Q: Which surface of the target does the binder cover?

A: The target is a transferase, and the binder, a nanobody, lies across loops near the start of the target sequence, where hydrophobic and polar side chains mix. All structures and outcomes here are computed predictions, and none comes from an experiment.

Q: Here is the target: MDIFIHHTAEISSEAKIGKGTKIWNDTQVREDCVIGKNCIIGKGVYIDKGVKIGDNCKIQNYACIYKGTNIGNGVFVGPHVVFANDKNPRAIKKSGQLKSESDWKIGQTKIKYGAAIGAGSIILPNVIIGKFSMIGAGSIVTKNVKDYATVFGNPAVERVVQKNKAKCRKK

And here is the starting nanobody: EVQLVESGGGLVQAGESLRLSCAASGSDISKYNVGWYRQPPGKQREGVAAIIGKDIISYAESVKGRFAISKANAKNTVYLQMNSLRPEDTAVYYCKVSKFGVKYWGQGTQVTVSS

Here is the predicted structure of the unmutated complex.
């Protein structure tokens, strides 16, 4: 399987990209990134330095994957998903000078095998998204998501399945 | 700073071959991404071939199997071997090198393929 990289994509010479992976228009892949085999990386995606993405992932258009994020195999990331890495972002220190790398700690976030993250979701720092979990579109994920759970909303919470209502069908 | 000089363009008949060269000076390009782009008459510049880092090679679909990009680090030079040329390959061909978001372009060399 050949690698395809659209000519408008800006890929660091220090990135590693697996066979069969396709990277589309205007995407930027920073230094020391590792992207596995057979991924589809959409248009306008930002992949920050050192980000690791496993095999068989789909990263949809305009996702922003900041440093500190580790994405496992078989993950779906919907369009416009953001993985934040600074829980208390500010542009300036109390002095009024611009913050530098030494002024904050990078949050760590892990997305486990087979998880699916719906379009427009925001994943806050320091969360683990469990295996085969589902994040509903437009969700703000502030806490860990259990394996196989479905969560959505702001803040995202596990939805109570109304089995009794569907099972009873009293309407 | 990197300076790039393309050569090897010209007028050829359909089905013939050309080899483009891009000599770089000012810095060692062994650690740069390198590529060839082209601008057909009246159209936007489009990508042709690229080497990303050490060994990741990508081609535009329209040239795959006909064109081959290579890099000779000892000569600080990027090549584009163009086989089985077609009239639609007529364009100004540009060499590009890039590292850490910094981009350098050559001034281009004309390739004209007549039927």
């Amino acid at each position: 399987m050949d690698i395809f990289i659209h000519h408008t994509a800006e890929i660091s010479s220090e990135a590693k990209i697996g066979k069969g992976t396709k990277i589309w228009n205007d995407t930027q892949v920073r230094e020391d990134c590792v992207i596995g085999k057979n991924c589809i990386i959409g248009k306008g995606v930002y992949i920050d330095k050192g980000v690791k993405i496993g095999d068989n992932c789909k990263i949809q258009n305009y996702a922003c994957i900041y440093k500190g994020t580790n994405i496992g195999n078989g993950v779906f990331v919907g369009p416009h998903v953001v993985f934040a890495n600074d829980k208390n972002p500010r542009a300036i220190k109390k002095s009024g000078q611009l913050k530098s790398e030494s002024d904050w700690k990078i949050g760590q976030t892990k997305i486990k095998y087979g998880a699916a993250i719906g379009a427009g979701s925001i994943i806050l720092p320091n969360v683990i998204i469990g295996k085969f979990s589902m994040i509903g579109a437009g969700s703000i994920v502030t806490k860990n998501v259990k394996d196989y759970a479905t969560v959505f909303g702001n803040p995202a919470v596990e939805r109570v399945v109304q089995k009794n209502k569907a099972k009873c069908r009293k309407k | 700073e990197v300076q790039l000089v393309e050569s090897g363009g010209g007028l050829v008949q359909a089905g013939e071959s050309l080899r483009l060269s891009c000599a770089a000076s000012g810095s060692d390009i062994s650690k740069y991404n390198v590529g060839w782009y082209r601008q057909p008459p009246g159209k936007q510049r489009e990508g042709v071939a690229a080497i990303i880092g050490k060994d990741i090679i990508s081609y535009a679909e329209s040239v795959k199997g006909r064109f081959a990009i290579s890099k000779a680090n000892a000569k600080n030079t990027v090549y584009l071997q163009m086989n089985s040329l077609r009239p639609e390959d007529t364009a100004v061909y540009y060499c590009k090198v890039s590292k850490f978001g910094v981009k350098y372009w050559g001034q281009g060399t004309q390739v004209t393929v007549s039927s």

Numbering each chain sequentially, with no antibody scheme, what holds them together?

A: The binder's CDR2 loop rests on the target's I3, I5, I11 and I17. CDR1 hydrogen-bonds to the target's I11 backbone and S13, while CDR3 meets its E10 and E14.

Q: What does K103→M in the binder's CDR3 do?

A: Predicted binding is reduced. The lysine forms a salt bridge with the target's E10, and with methionine no reliable binding pose emerges. This carboxylate probably favors a polar partner.

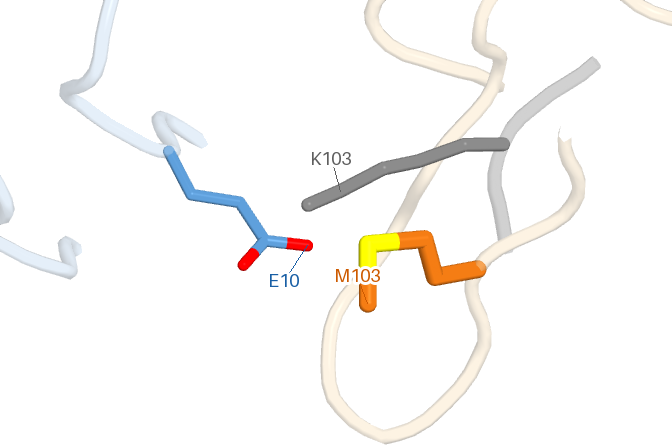
K103→M beside the target's E10, with the old side chain gray, the new one orange and target residues blue. Here and below, any dashes link polar atoms that lie close in one sampled model; the text counts only contacts that most of the models share.

Q: And N33→K/G53→L/I57→W/F100→M?

A: This variant also has reduced predicted binding. Originally, N33 hydrogen-bonds to the target's I11 backbone and F100 lies against its E14, while G53 and I57 only graze the surface. Lysine may not reproduce the short amide's bond, but the new pose is too uncertain to single out a swap.

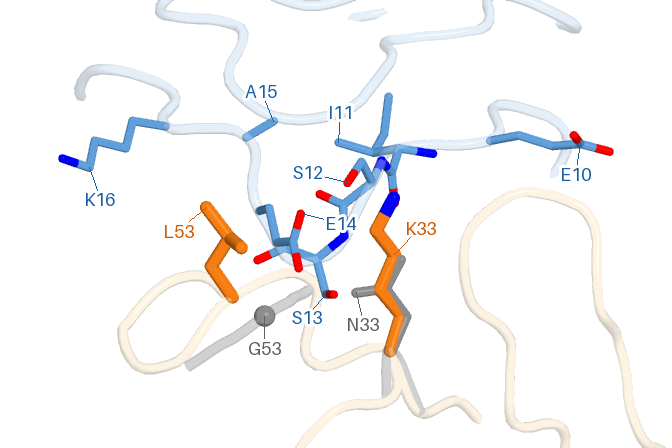
N33→K and G53→L, overlaid on the earlier pose near the target's I11, S12 and S13.

Q: What about K31→R/S58→W/F100→V, one swap in each CDR?

A: Together they reduce predicted binding. Tryptophan removes the S58 hydroxyl that bonds to the target's I5 backbone, and valine replaces the ring against its E14. K31 binds the target's S13 through backbone, which arginine retains. With no dependable pose, the cause stays open.

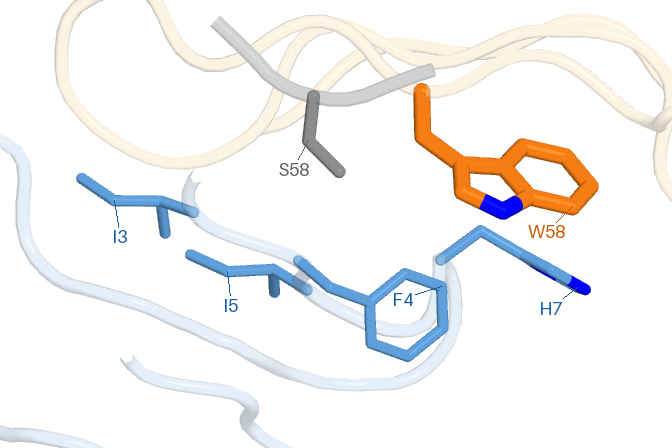
S58→W near the target's I3, F4, I5 and H7.

Q: How does Y32→T/S58→R/Y59→D fare?

A: Predicted binding is reduced, and the placement is uncertain. The tyrosines, in CDR1 and CDR2, only brush the target's S13 and F4. Putting charges beside the hydrophobic stretch around the target's I5 may be costly.

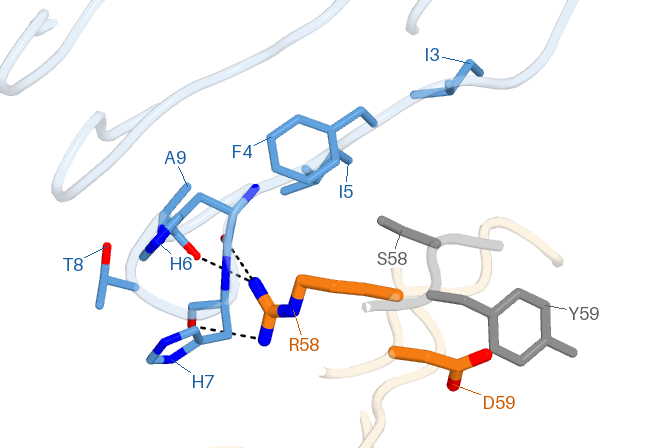
S58→R and Y59→D along the target's F4, I5, H6 and H7.

Q: And G53→D alone?

A: That swap is enough to reduce predicted binding, leaving no clear pose. This CDR2 glycine sits just within reach of the target's S13. Aspartate may be unwelcome because it brings negative charge toward the target's E14. The starting design remains the current lead.

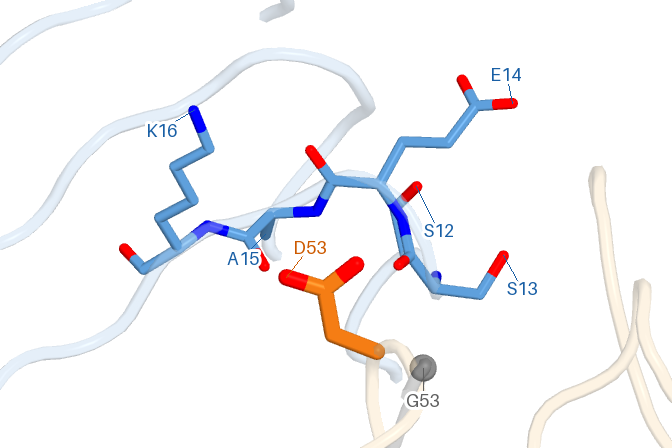
G53→D, overlaid on the earlier pose near the target's S13 and E14.

Q: What happens with K31→R/I52→F/K99→N?

A: Predicted binding is improved, and this becomes the current lead. In CDR2, F52 spans the target's I5 and I11, where isoleucine reached only I11. In CDR3, K99 had no stable contact, but N99 hydrogen-bonds to the target's S13 and its backbone. R31 keeps the existing backbone bond.

The binder's F100 also moves from the target's E14 to E10, Q28 and R30, while framework G47 loses its bond to the target's H7 and S58 stops packing against I5. The wider ring and the amide both plausibly help, though their shares are unknown.

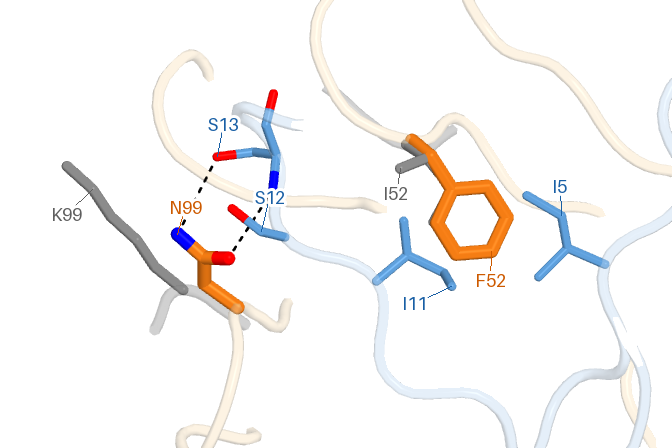
I52→F and K99→N with the target's I5, I11, S12 and S13.

Q: What about N99→Y/F100→Q/K103→E, all in CDR3?

A: Predicted binding is sharply reduced, with no trustworthy pose. The variant removes the amide bonded to the target's S13 and the ring against its E10, Q28 and R30. It also puts an acid near E10, which K103 by now only brushes. Any of these could contribute.

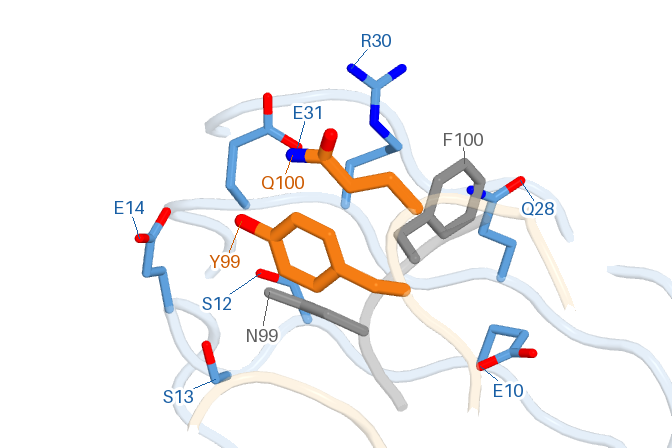
F100→Q and N99→Y near the target's E10, S13, Q28 and R30.

Q: And F100→V by itself?

A: It greatly improves predicted binding and gives a new current lead. Phenylalanine lay against the target's E10, Q28 and R30, whereas valine settles against E10 and S12. The compact side chain probably lets CDR3 seat better. This swap was part of an earlier losing variant, so its companions or the background evidently matter.

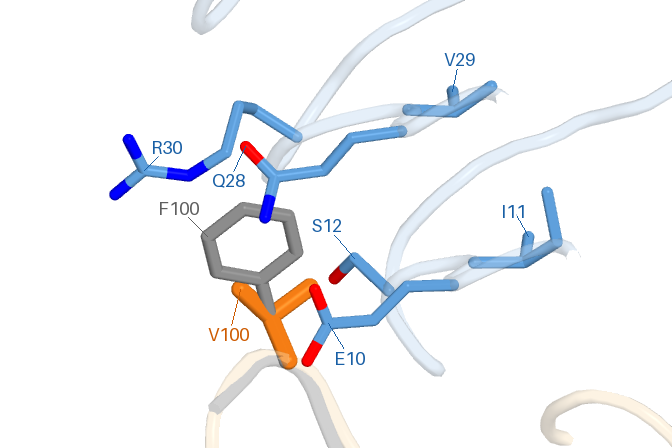
F100→V among the target's E10, S12, Q28 and R30.

Q: What comes of F52→R/G53→S/N99→D/V102→L?

A: A large reduction in predicted binding, and no settled pose. Arginine puts a charge where F52 covered the target's I5 and I11, and aspartate lacks the hydrogen-bond donor that N99 offers its S13. These seem likelier causes than the swaps at G53 and V102, which had only glancing contacts.

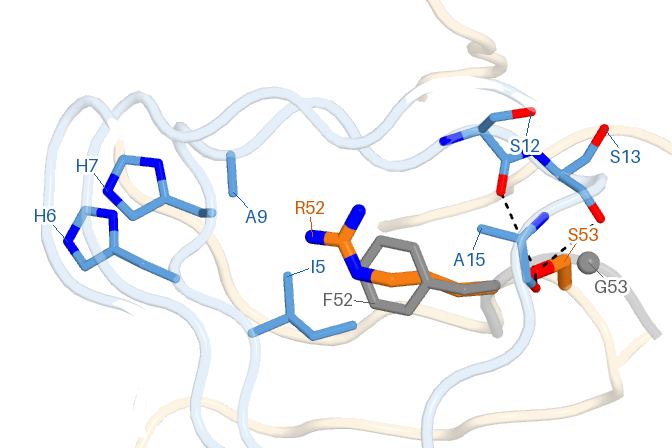
F52→R and G53→S near the target's I5, H7 and S13.

Q: How about G53→N/I57→T/N99→R/V100→F?

A: Predicted binding is again greatly reduced, and the pose is unresolved. G53 and I57 were marginal contacts, but the variant gives up N99's bonds to the target's S13 and restores the ring that fared worse than valine beside its E10. The CDR3 swaps are the natural suspects.

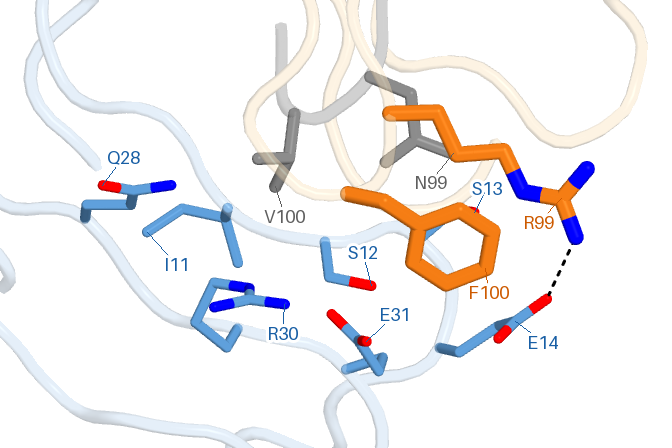
V100→F and N99→R near the target's S12, S13, Q28 and R30.

Q: And V34→A/K54→N/S58→W/V102→I?

A: With improved predicted binding, this takes over as the current lead. S58 was bonding to the target's backbone at I3 and I5, and W58 instead lies against its F4 and H7, ring-bearing neighbors that suit tryptophan. The other swapped residues make no lasting contact.

The binder's framework Y37 gains a hydrogen bond to the target's H7, F52 reaches H7 too, and I56 trades the target's I17 for I5. N33 stops packing against S13. Tryptophan is the likeliest contributor, although it is never tested alone and appeared in an earlier losing combination.

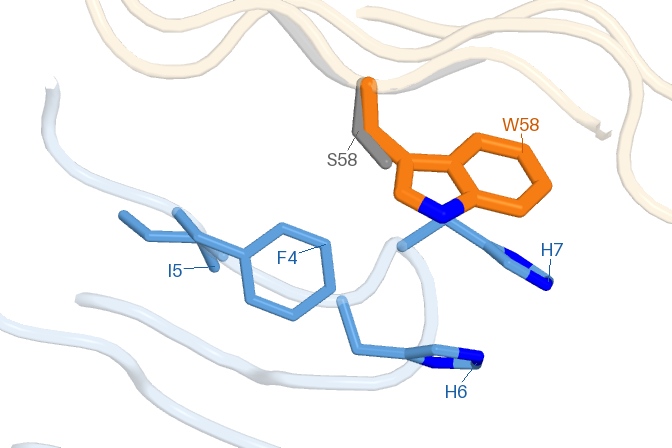
S58→W beside the target's F4 and H7, with the old binder overlaid on the new pose.

Q: What does N33→M/I56→G/W58→N do?

A: It reduces predicted binding substantially, and no convincing pose remains. Methionine cannot keep N33's side-chain bond to the target's I11 backbone, glycine has nothing to set against its I3 and I5, and asparagine offers little surface to F4 and H7. The losses probably add up.

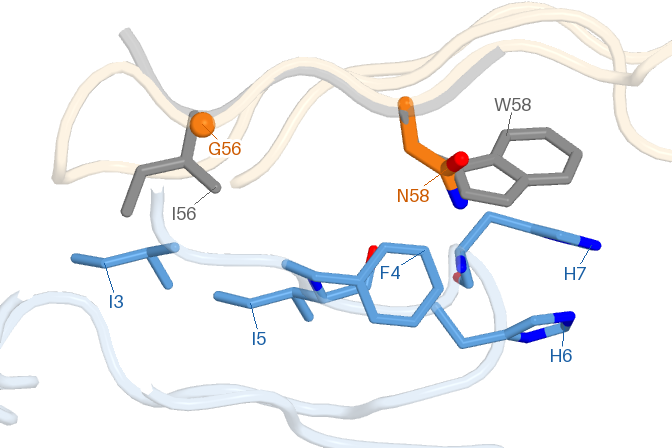
W58→N and I56→G, overlaid on the earlier pose along the target's I3, F4, I5 and H7.

Q: And D28→S/G53→T/I56→V/K103→H?

A: Predicted binding is improved, making this the current lead. T53 rests against the target's S13, where glycine had no stable contact, so a small neutral side chain seems to fit. H103 both touches and hydrogen-bonds to the target's E10, which lysine was only grazing. V56 keeps the contacts with its I3 and I5, S28 in CDR1 makes none, and F52 lets go of H7. The gain may come from T53, H103 or both.

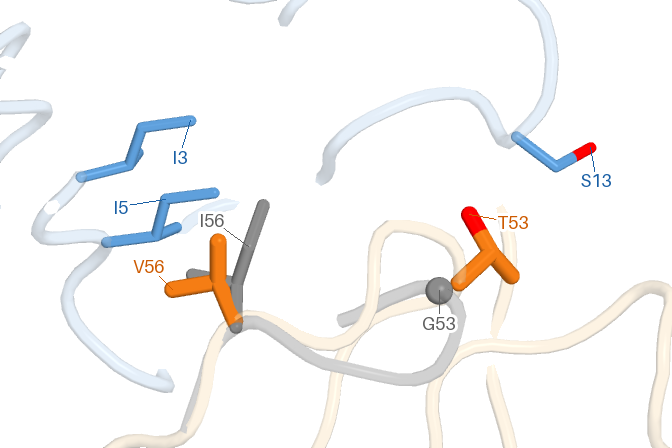
I56→V and G53→T with the target's I3, I5 and S13.

Q: What about N99→H alone?

A: Predicted binding is steeply reduced, with no credible pose. Histidine can form hydrogen bonds, but its ring probably cannot match the way asparagine engages both the target's S13 and its backbone.

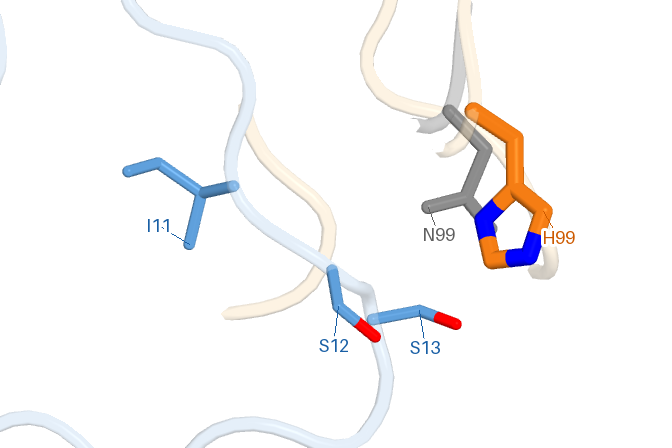
N99→H, overlaid on the earlier pose near the target's I11, S12 and S13.

Q: And R31→I/F52→Y/N99→G?

A: Here predicted binding is much reduced, and the binder shifts. G99 loses the bonds to the target's S13, and I31 loses arginine's faint touch there. Y52 keeps the target's I5 but not I11, and V100 leaves its E10. Losing the amide may be enough to explain this, though the tyrosine hydroxyl could contribute.

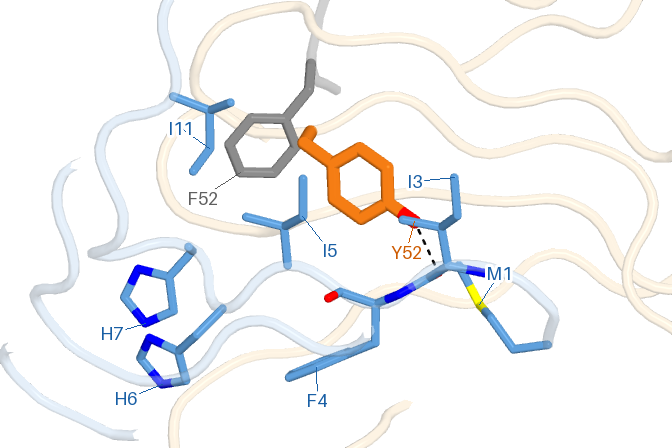
F52→Y near the target's I5, H7 and I11.

Q: Which design comes out best?

A: The one that adds D28→S/G53→T/I56→V/K103→H to the earlier accepted swaps. Its predicted binding is greatly improved over the start, and its interface is modelled with confidence.

Its sequence is: EVQLVESGGGLVQAGESLRLSCAASGSSISRYNAGWYRQPPGKQREGVAAIFTNDVIWYAESVKGRFAISKANAKNTVYLQMNSLRPEDTAVYYCKVSNVGIHYWGQGTQVTVSS

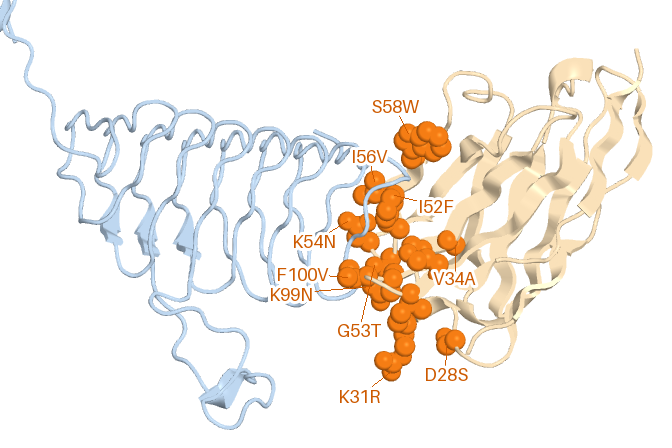
The final complex, with the target pale blue, the binder pale orange and side chains that differ from the start as orange spheres.

Q: So what does this target want from a binder?

A: The predictions favor hydrophobic cover for the target's I3, I5 and I11, supplied by the binder's F52 and V56, and a broad aromatic at binder position 58 against its F4 and H7. The binder's Y37 and A50 also meet H7.

They favor short polar side chains along the neighboring loop: the binder's N33 for the target's I11 backbone, and N99 and T53 for its S13. At the target's E10, they favor a compact valine at binder position 100, a backbone hydrogen bond from G101 and a donor such as histidine at 103.

Single swaps argue against histidine at binder position 99, phenylalanine at 100, aspartate at 53 and methionine at 103. Combined swaps suggest, less firmly, avoiding any replacement of N99 or N33, a charge at 52, or stripping the hydrophobic side chains from 56 and 58.